# Shaping a minibinder against a Peptidase M15C domain-containing protein

The target is a Peptidase M15C domain-containing protein, possibly just one domain of it.

Target sequence: MVGSTDCIHKYGEPIPAMERKWLRLWDVPEAINKELPVIPNKIYCNRDLIAPLENAFWNIISNCLQEEIKTWDGCFNIRLKRGGKTWSLHSWAIAIDINAAWNGLGKEPQMSKELVKCFTDAGFDWGGTWTRKDGMHFQLKQI

Starting binder: DLAEIFLRMIFYAEERIEELEEELEKDPDDEQYQYQLASTQSRLADDLFYYESEKNGTLFEGFFDNN

All structures and effects described here are a structural model's predictions, unverified by experiment.

## The C-terminal tail and the second helix

Do Q32W, D65Y and N67W together make the binder bind better? No, predicted binding is far worse. Originally, Gln32 in the binder's second helix rests on target Leu25, while in the tail Asn67 lies against target Trp130 and Asp65 has no steady partner. The mutant finds no reliable placement at all. The added aromatic bulk may not fit, but no single change can be blamed.

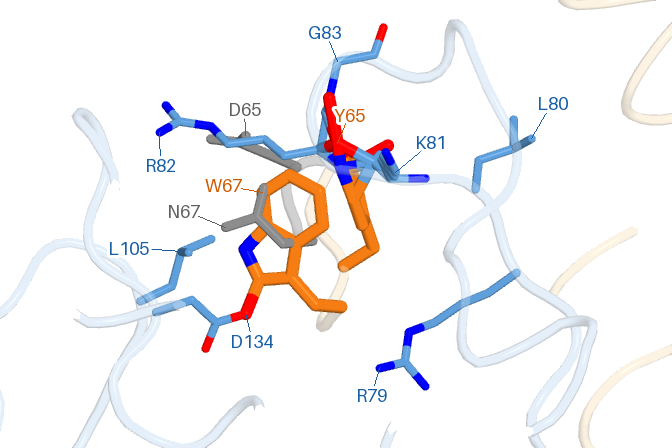
N67W and D65Y near target Arg79 to Gly83, Leu105 and Asp134, with old side chains gray, new ones orange and target residues blue. Dashes in these pictures mark polar contacts in a single prediction; some don't hold up in repeat predictions, and the text doesn't count them.

Does pairing F63Y with N66P weaken the binder? No, it is predicted to be stronger, and this mutant becomes the parent sequence, the best design so far and the basis for further changes. Both positions are in the tail. Phe63 had no consistent contact, whereas Tyr63 lies against target Arg79 and Leu80. Asn66 only grazed target Lys81 and Leu105, whereas Pro66 settles onto Leu105. Proline offers a nonpolar ring and may also stiffen the tail, though either change could be responsible.

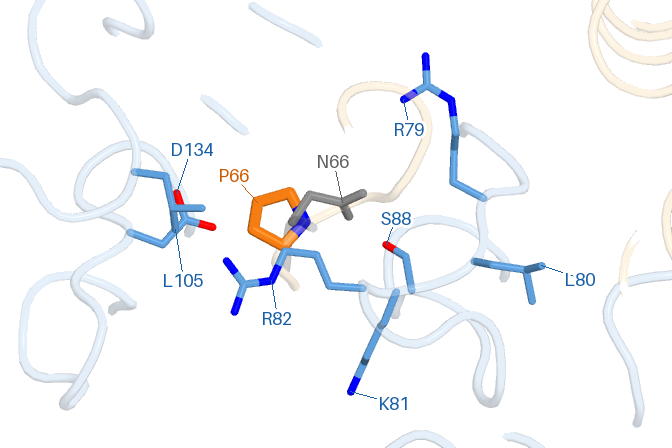
N66P near target Arg79 to Arg82, Ser88, Leu105 and Asp134.

Is F64L at least as good as the parent sequence? No, it falls short in the prediction. The tail's Phe64 spreads across target Leu80, Lys81, Arg82 and Gly84, but leucine reaches only Lys81 and Arg82. Being hydrophobic seems insufficient here: this loop probably favors a broad, flat ring.

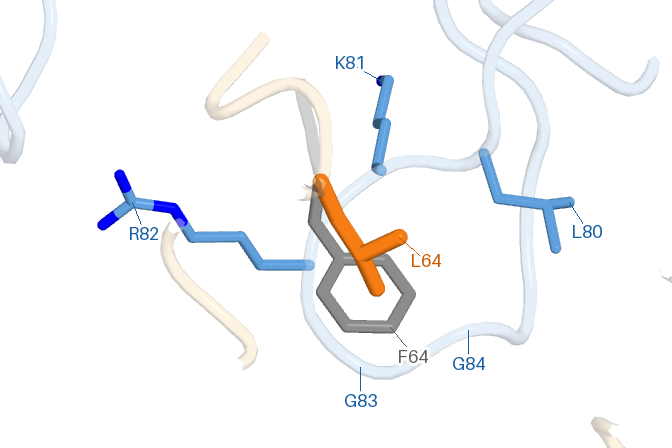
F64L beside target Leu80 to Gly84.

In the model, do S39H, G62E and D65A tighten or loosen the complex? They tighten it, and all three enter the parent sequence. On the second helix, Ser39 hardly reached target Phe76, while His39 leans on it and hydrogen-bonds to its backbone. Glu62 has no steady partner, where glycine brushed target Arg79. Ala65 gives up the aspartate's hydrogen bond to target Ser88 but keeps the backbone bonds to target Leu80 and Arg82. The histidine's longer reach is a plausible explanation, although it is not tested alone.

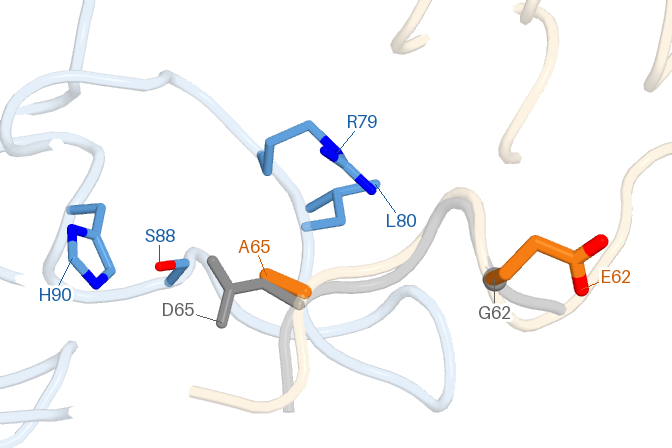
D65A and G62E near target Arg79, Leu80, Ser88 and His90.

With F64E, is binding tightened or loosened? Greatly loosened, the model suggests. Glutamate forms a salt bridge with target Arg82 but abandons the ring's contacts with Leu80 and Lys81, and the binder's neighboring Ala65 loses its backbone bond to target Leu80. An exposed charge pair is apparently a poor substitute for nonpolar packing.

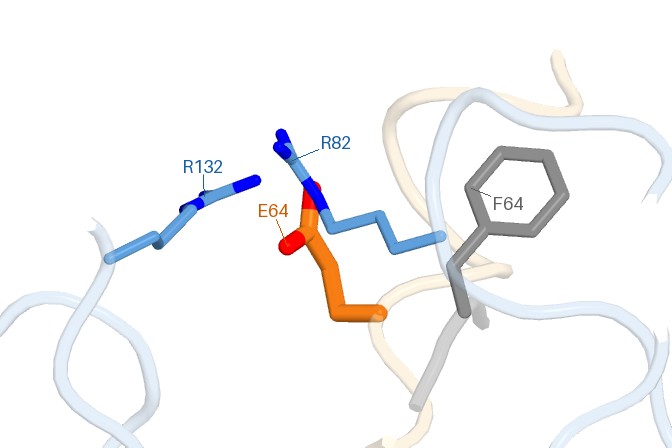
F64E near target Arg82 and Arg132, with the old binder laid onto the new pose.

Does H39K improve binding? No, the mutant is predicted to bind worse. Like histidine, lysine touches target Phe76 and bonds to its backbone, so the local contacts do not explain the drop. Elsewhere, binder Gln36 loses its hydrogen bond to target Tyr44, and binder Tyr50 leaves target Arg79.

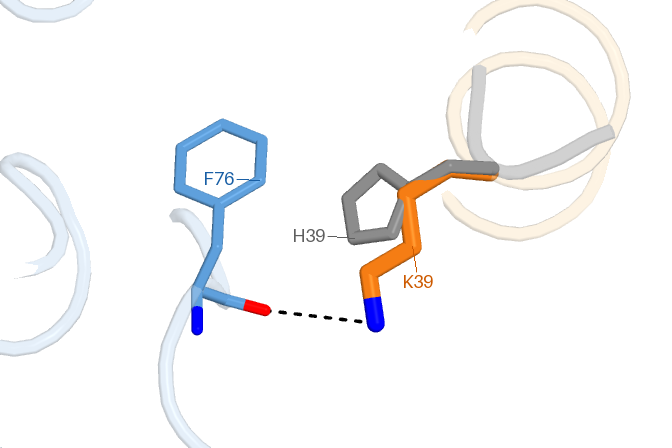
H39K beside target Phe76.

## Charges on the helices, backbone in the tail

Does combining E19Q, E31A and R43A make a weaker binder? Yes, a far weaker one by prediction, with no dependable docking position. In the parent sequence, binder Glu19 on the first helix pairs with target Arg20. On the second helix, Glu31 pairs with target Lys42, and Arg43 pairs with target Glu19 while resting on Ile78. Removing these charges together probably takes away what aligns the helices, though their individual worth is unresolved.

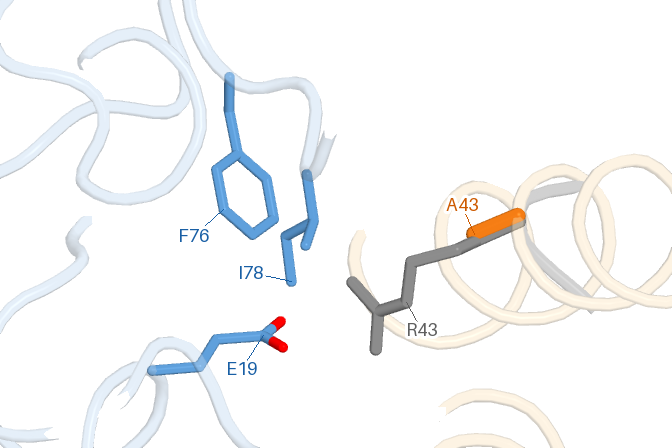
R43A near target Glu19, Phe76 and Ile78.

Can A65G match the parent sequence? No, its computed binding is weaker. Ala65 makes backbone hydrogen bonds to target Leu80 and Arg82, and glycine keeps only the bond to Leu80. Since aspartate also supported both, the likely problem is glycine's flexibility, which makes the tail costlier to hold in place.

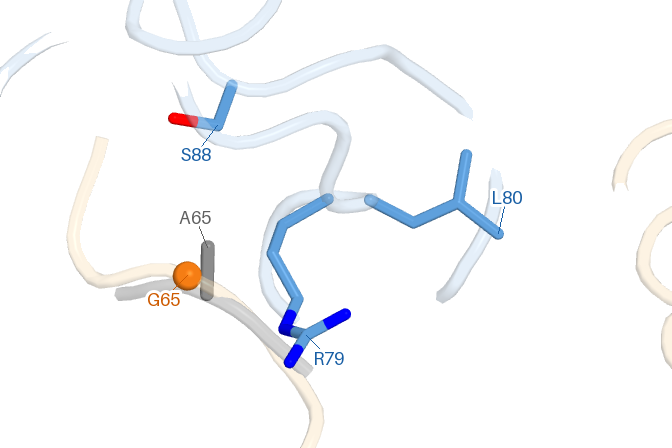
A65G near target Arg79, Leu80 and Ser88.

What do E19D, H39F and E62S do to the modelled complex? They loosen it. Binder Asp19 still pairs with target Arg20, and Ser62 is as unattached as the glutamate was. Phe39 touches target Tyr44 as well as Phe76, but its side chain cannot make histidine's hydrogen bond, and binder Gln36 loses its bond to Tyr44. Those polar losses may matter, but the changes cannot be separated.

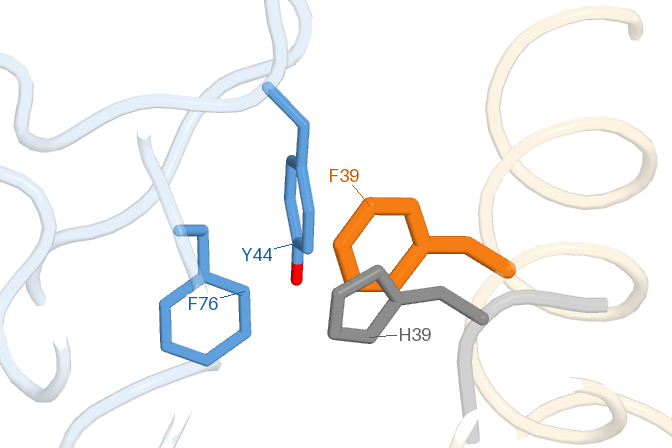
H39F beside target Tyr44 and Phe76.

With E31S and R43K, is the grip tighter or looser? Looser, going by the prediction. Ser31 gives up the salt bridge to target Lys42. Lys43 still rests on target Ile78 and bonds to its backbone, but no longer pairs with target Glu19. Keeping a positive charge thus does not guarantee keeping its partner, perhaps because lysine lacks arginine's reach. Either lost bridge could contribute.

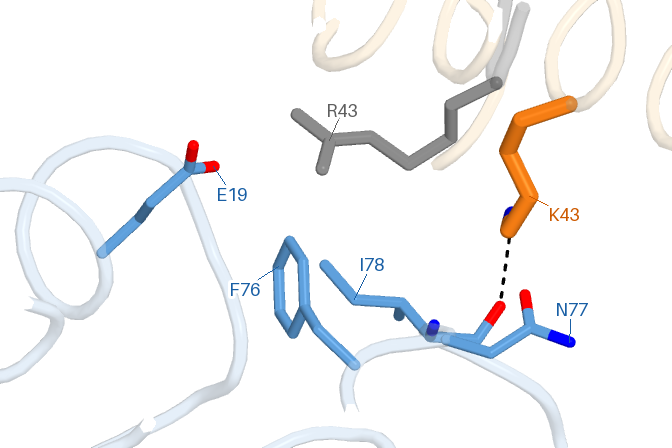
R43K near target Glu19, Phe76, Asn77 and Ile78.

## The target's loops around Leu80 and Trp130

Do L2M and F64P make for better binding? No, it is predicted to be much worse. At the start of the first helix, Met2 touches target Leu80, where leucine touched Gly84. Pro64 keeps none of the phenylalanine's steady contacts, and binder Ala65 loses its backbone bonds to target Leu80 and Arg82. Proline probably both removes the ring's packing and bends the tail out of register, though L2M may play a part.

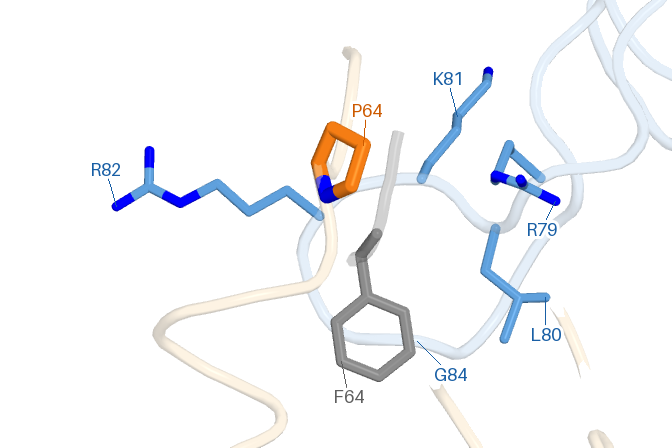
F64P near target Arg79 to Arg82 and Gly84.

Is the mutant with R16E and F64V a weaker binder? Yes, much weaker in the model. On the first helix, Glu16 keeps the contact with target Pro16 and turns a like-charge encounter with target Arg20 into a salt bridge. Val64, however, holds only target Arg82, letting go of Leu80 and Lys81. Given the other results at position 64, the missing ring is the likelier cause.

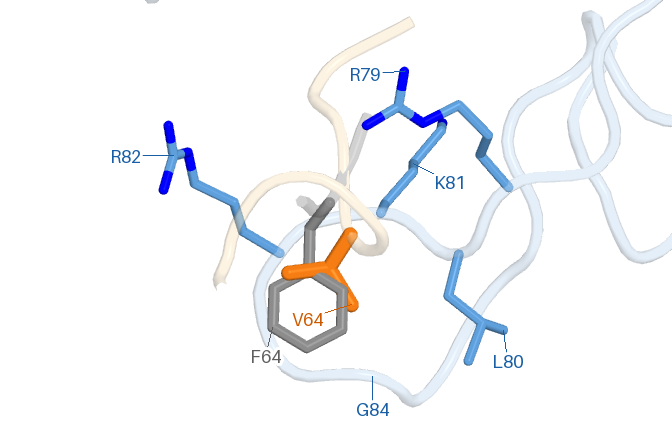
F64V near target Arg79 to Arg82 and Gly84.

Does N67I hold its own against the parent sequence? No, it is predicted to bind less well. At the tip of the tail, Asn67 lies on target Trp130, hydrogen-bonds to Asp134, and uses its backbone to bond with Ser88 and Leu89. Isoleucine loses this network and merely skims target Lys81 and Trp130. The site appears to prefer a small polar side chain.

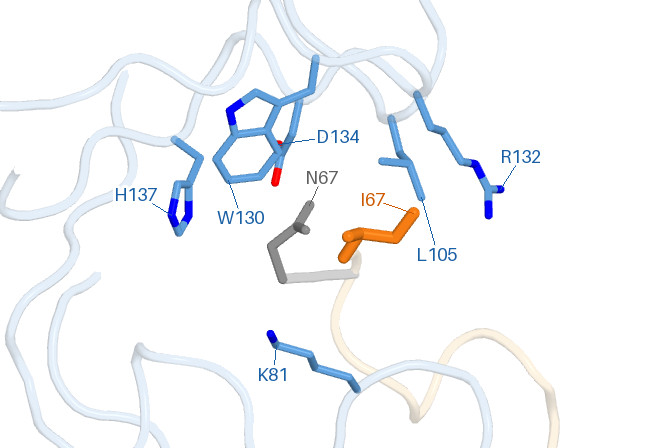
N67I near target Lys81, Leu105, Trp130, Arg132, Asp134 and His137.

Do Y12S, R43M and N67L tighten or loosen the computed complex? They loosen it. Ser12, on the first helix, retains tyrosine's contacts with target Ile15 and Pro16 and adds a bond to the backbone of Ala17. Met43 touches target Pro16, Phe76 and Ile78 but forfeits the salt bridge to Glu19. Leu67 rests on target Leu105 and Trp130 without asparagine's hydrogen bonds. The extra nonpolar contact may not repay the lost polar pairings.

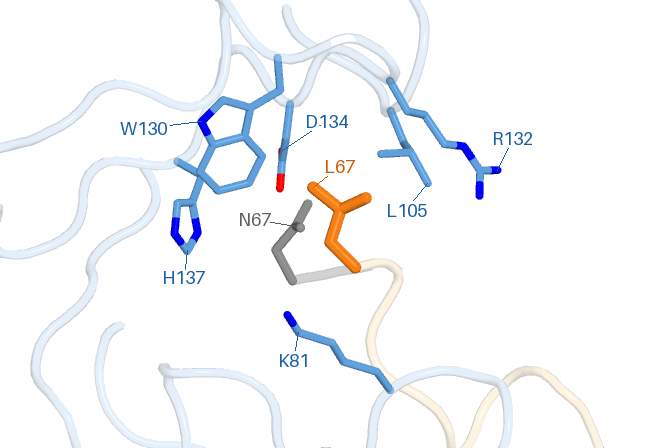
N67L near target Lys81, Leu105, Trp130, Arg132, Asp134 and His137.

## The target's Pro16 helix and its surroundings

With R16F, is binding tightened or loosened? Tightened, according to the model, and the parent sequence takes up the change. Binder Arg16 touched target Pro16 but put a positive charge near target Arg20. Phenylalanine lies against both residues. It probably helps by removing the repulsion while offering a flat face to the proline ring and the arginine's side chain.

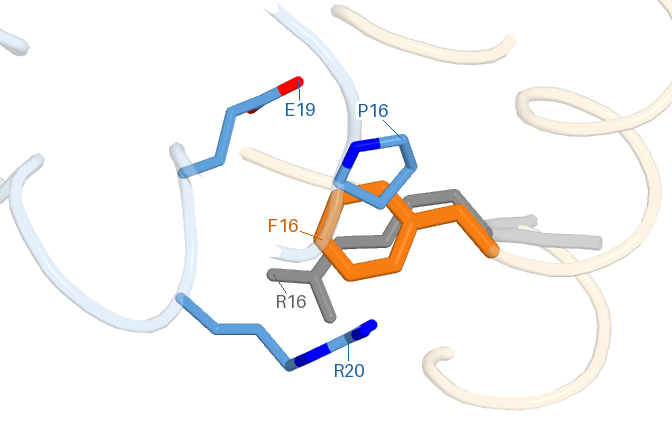
R16F beside target Pro16, Glu19 and Arg20.

Do M9L, F16I and H39F improve the binder? No, predicted binding drops sharply. On the first helix, Leu9 keeps methionine's contact with target Trp87 but misses Ile78, and Ile16 keeps target Pro16 but misses Arg20. Phe39 again adds target Tyr44 to Phe76, while binder Glu31 loses its bridge to target Lys42. The shorter reach at positions 9 and 16 may contribute, though neither is isolated.

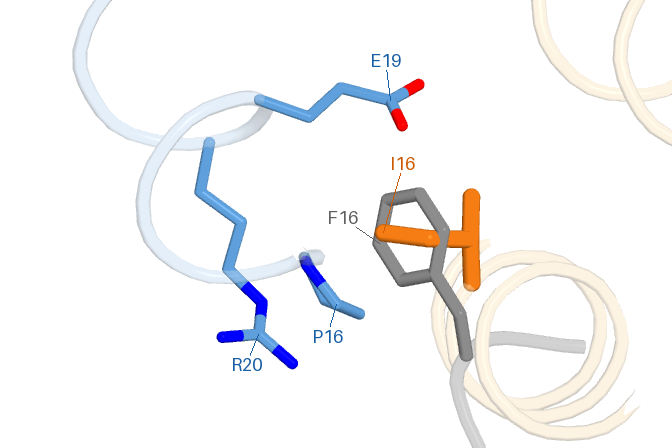
F16I beside target Pro16, Glu19 and Arg20.

Does Q32E weaken binding? No, it is predicted to be about equivalent, and the parent sequence keeps Gln32. Both side chains rest on target Leu25 and hydrogen-bond to its backbone. Their shared shape and ability to accept a hydrogen bond seem to matter more than charge.

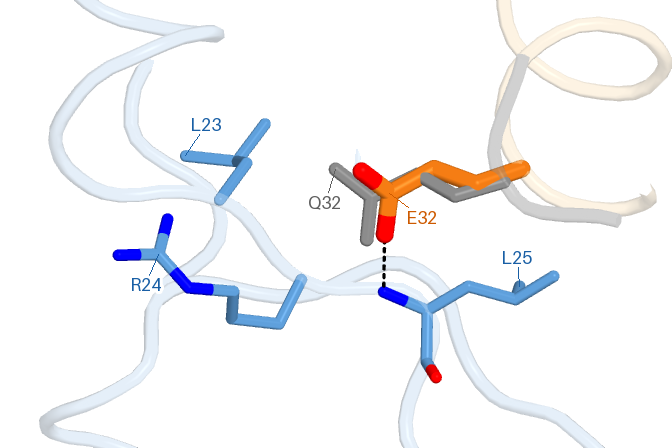
Q32E beside target Leu23, Arg24 and Leu25.

Is the mutant with E61K and Y63F as good as the parent sequence? Yes, it roughly matches it in the model, so the parent sequence stays. In the tail, Lys61 loses glutamate's salt bridge and hardly meets target Arg82. Phe63 exchanges tyrosine's packing against target Arg79 and Leu80 for a backbone bond to Arg79. These contacts may be dispensable, or the changes may offset each other.

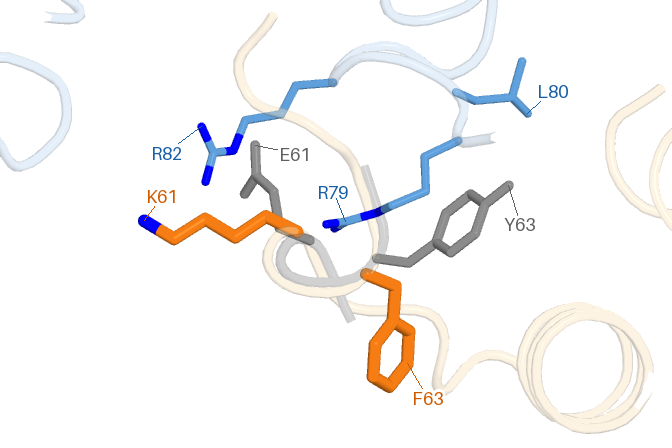
Y63F and E61K near target Arg79, Leu80 and Arg82.

In the model, does Y12N tighten or loosen the complex? It tightens it, and the change is kept. Tyr12 touched target Ile15 and Pro16, whereas asparagine touches only Pro16. The contacts do not explain this gain, although a smaller side chain might let the first helix sit more comfortably.

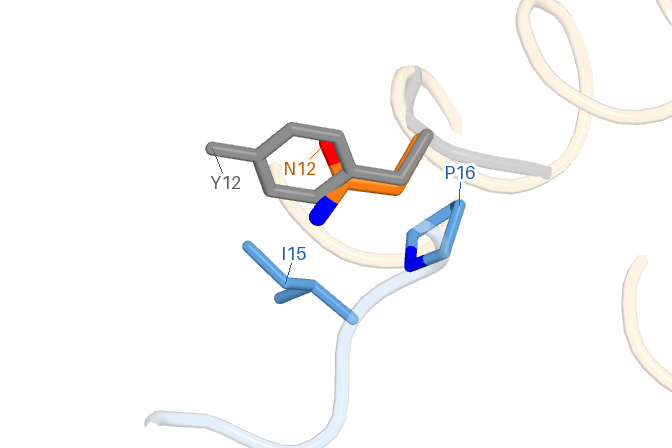
Y12N beside target Ile15 and Pro16.

## What the predictions favor

The best design carries Y12N, R16F, S39H, G62E, F63Y, D65A and N66P. It is predicted to bind far better than the starting binder, with a confidently modelled interface.

Final binder: DLAEIFLRMIFNAEEFIEELEEELEKDPDDEQYQYQLAHTQSRLADDLFYYESEKNGTLFEEYFAPN

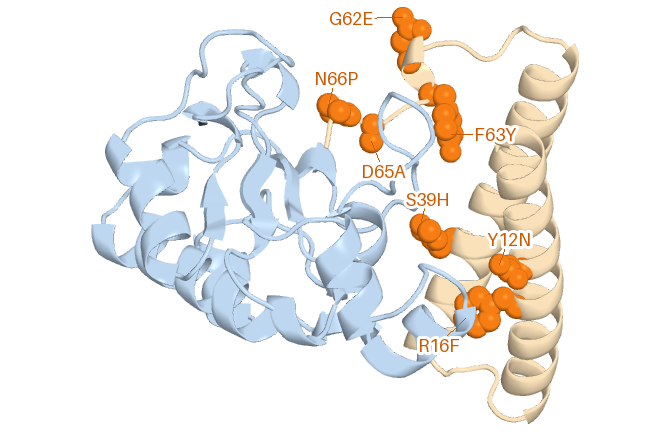
The whole final complex, with the target pale blue, the binder pale orange and side chains that differ from the start as orange spheres.

In the tail, the predictions favor Phe64 spread over the target loop from Leu80 to Gly84; every mutant replacing it fares worse. Beside it, Ala65 supports backbone bonds to that loop, Pro66 rests on target Leu105, and polar Asn67 bonds to target Ser88, Leu89 and Asp134. Glycine at 65 and branched hydrophobic residues at 67 are best avoided. Positions 61 and 63 look more forgiving.

On the first helix, the model prefers an aromatic ring to a positive charge at 16, facing target Pro16 and Arg20, and asparagine to tyrosine at 12. Ile5 and Met9 supply nonpolar contact with target Trp87. On the second, it favors histidine over lysine at 39 against target Phe76, and accepts glutamine or glutamate at 32, while Tyr35 and Gln36 meet target Tyr44.

Across both helices, the predictions favor keeping the salt bridges from binder Glu19, Glu31 and Arg43 to target Arg20, Lys42 and Glu19, respectively, though these are only tested in combined changes. New charge pairs that come at the cost of the Phe64 ring are a poor trade in the model.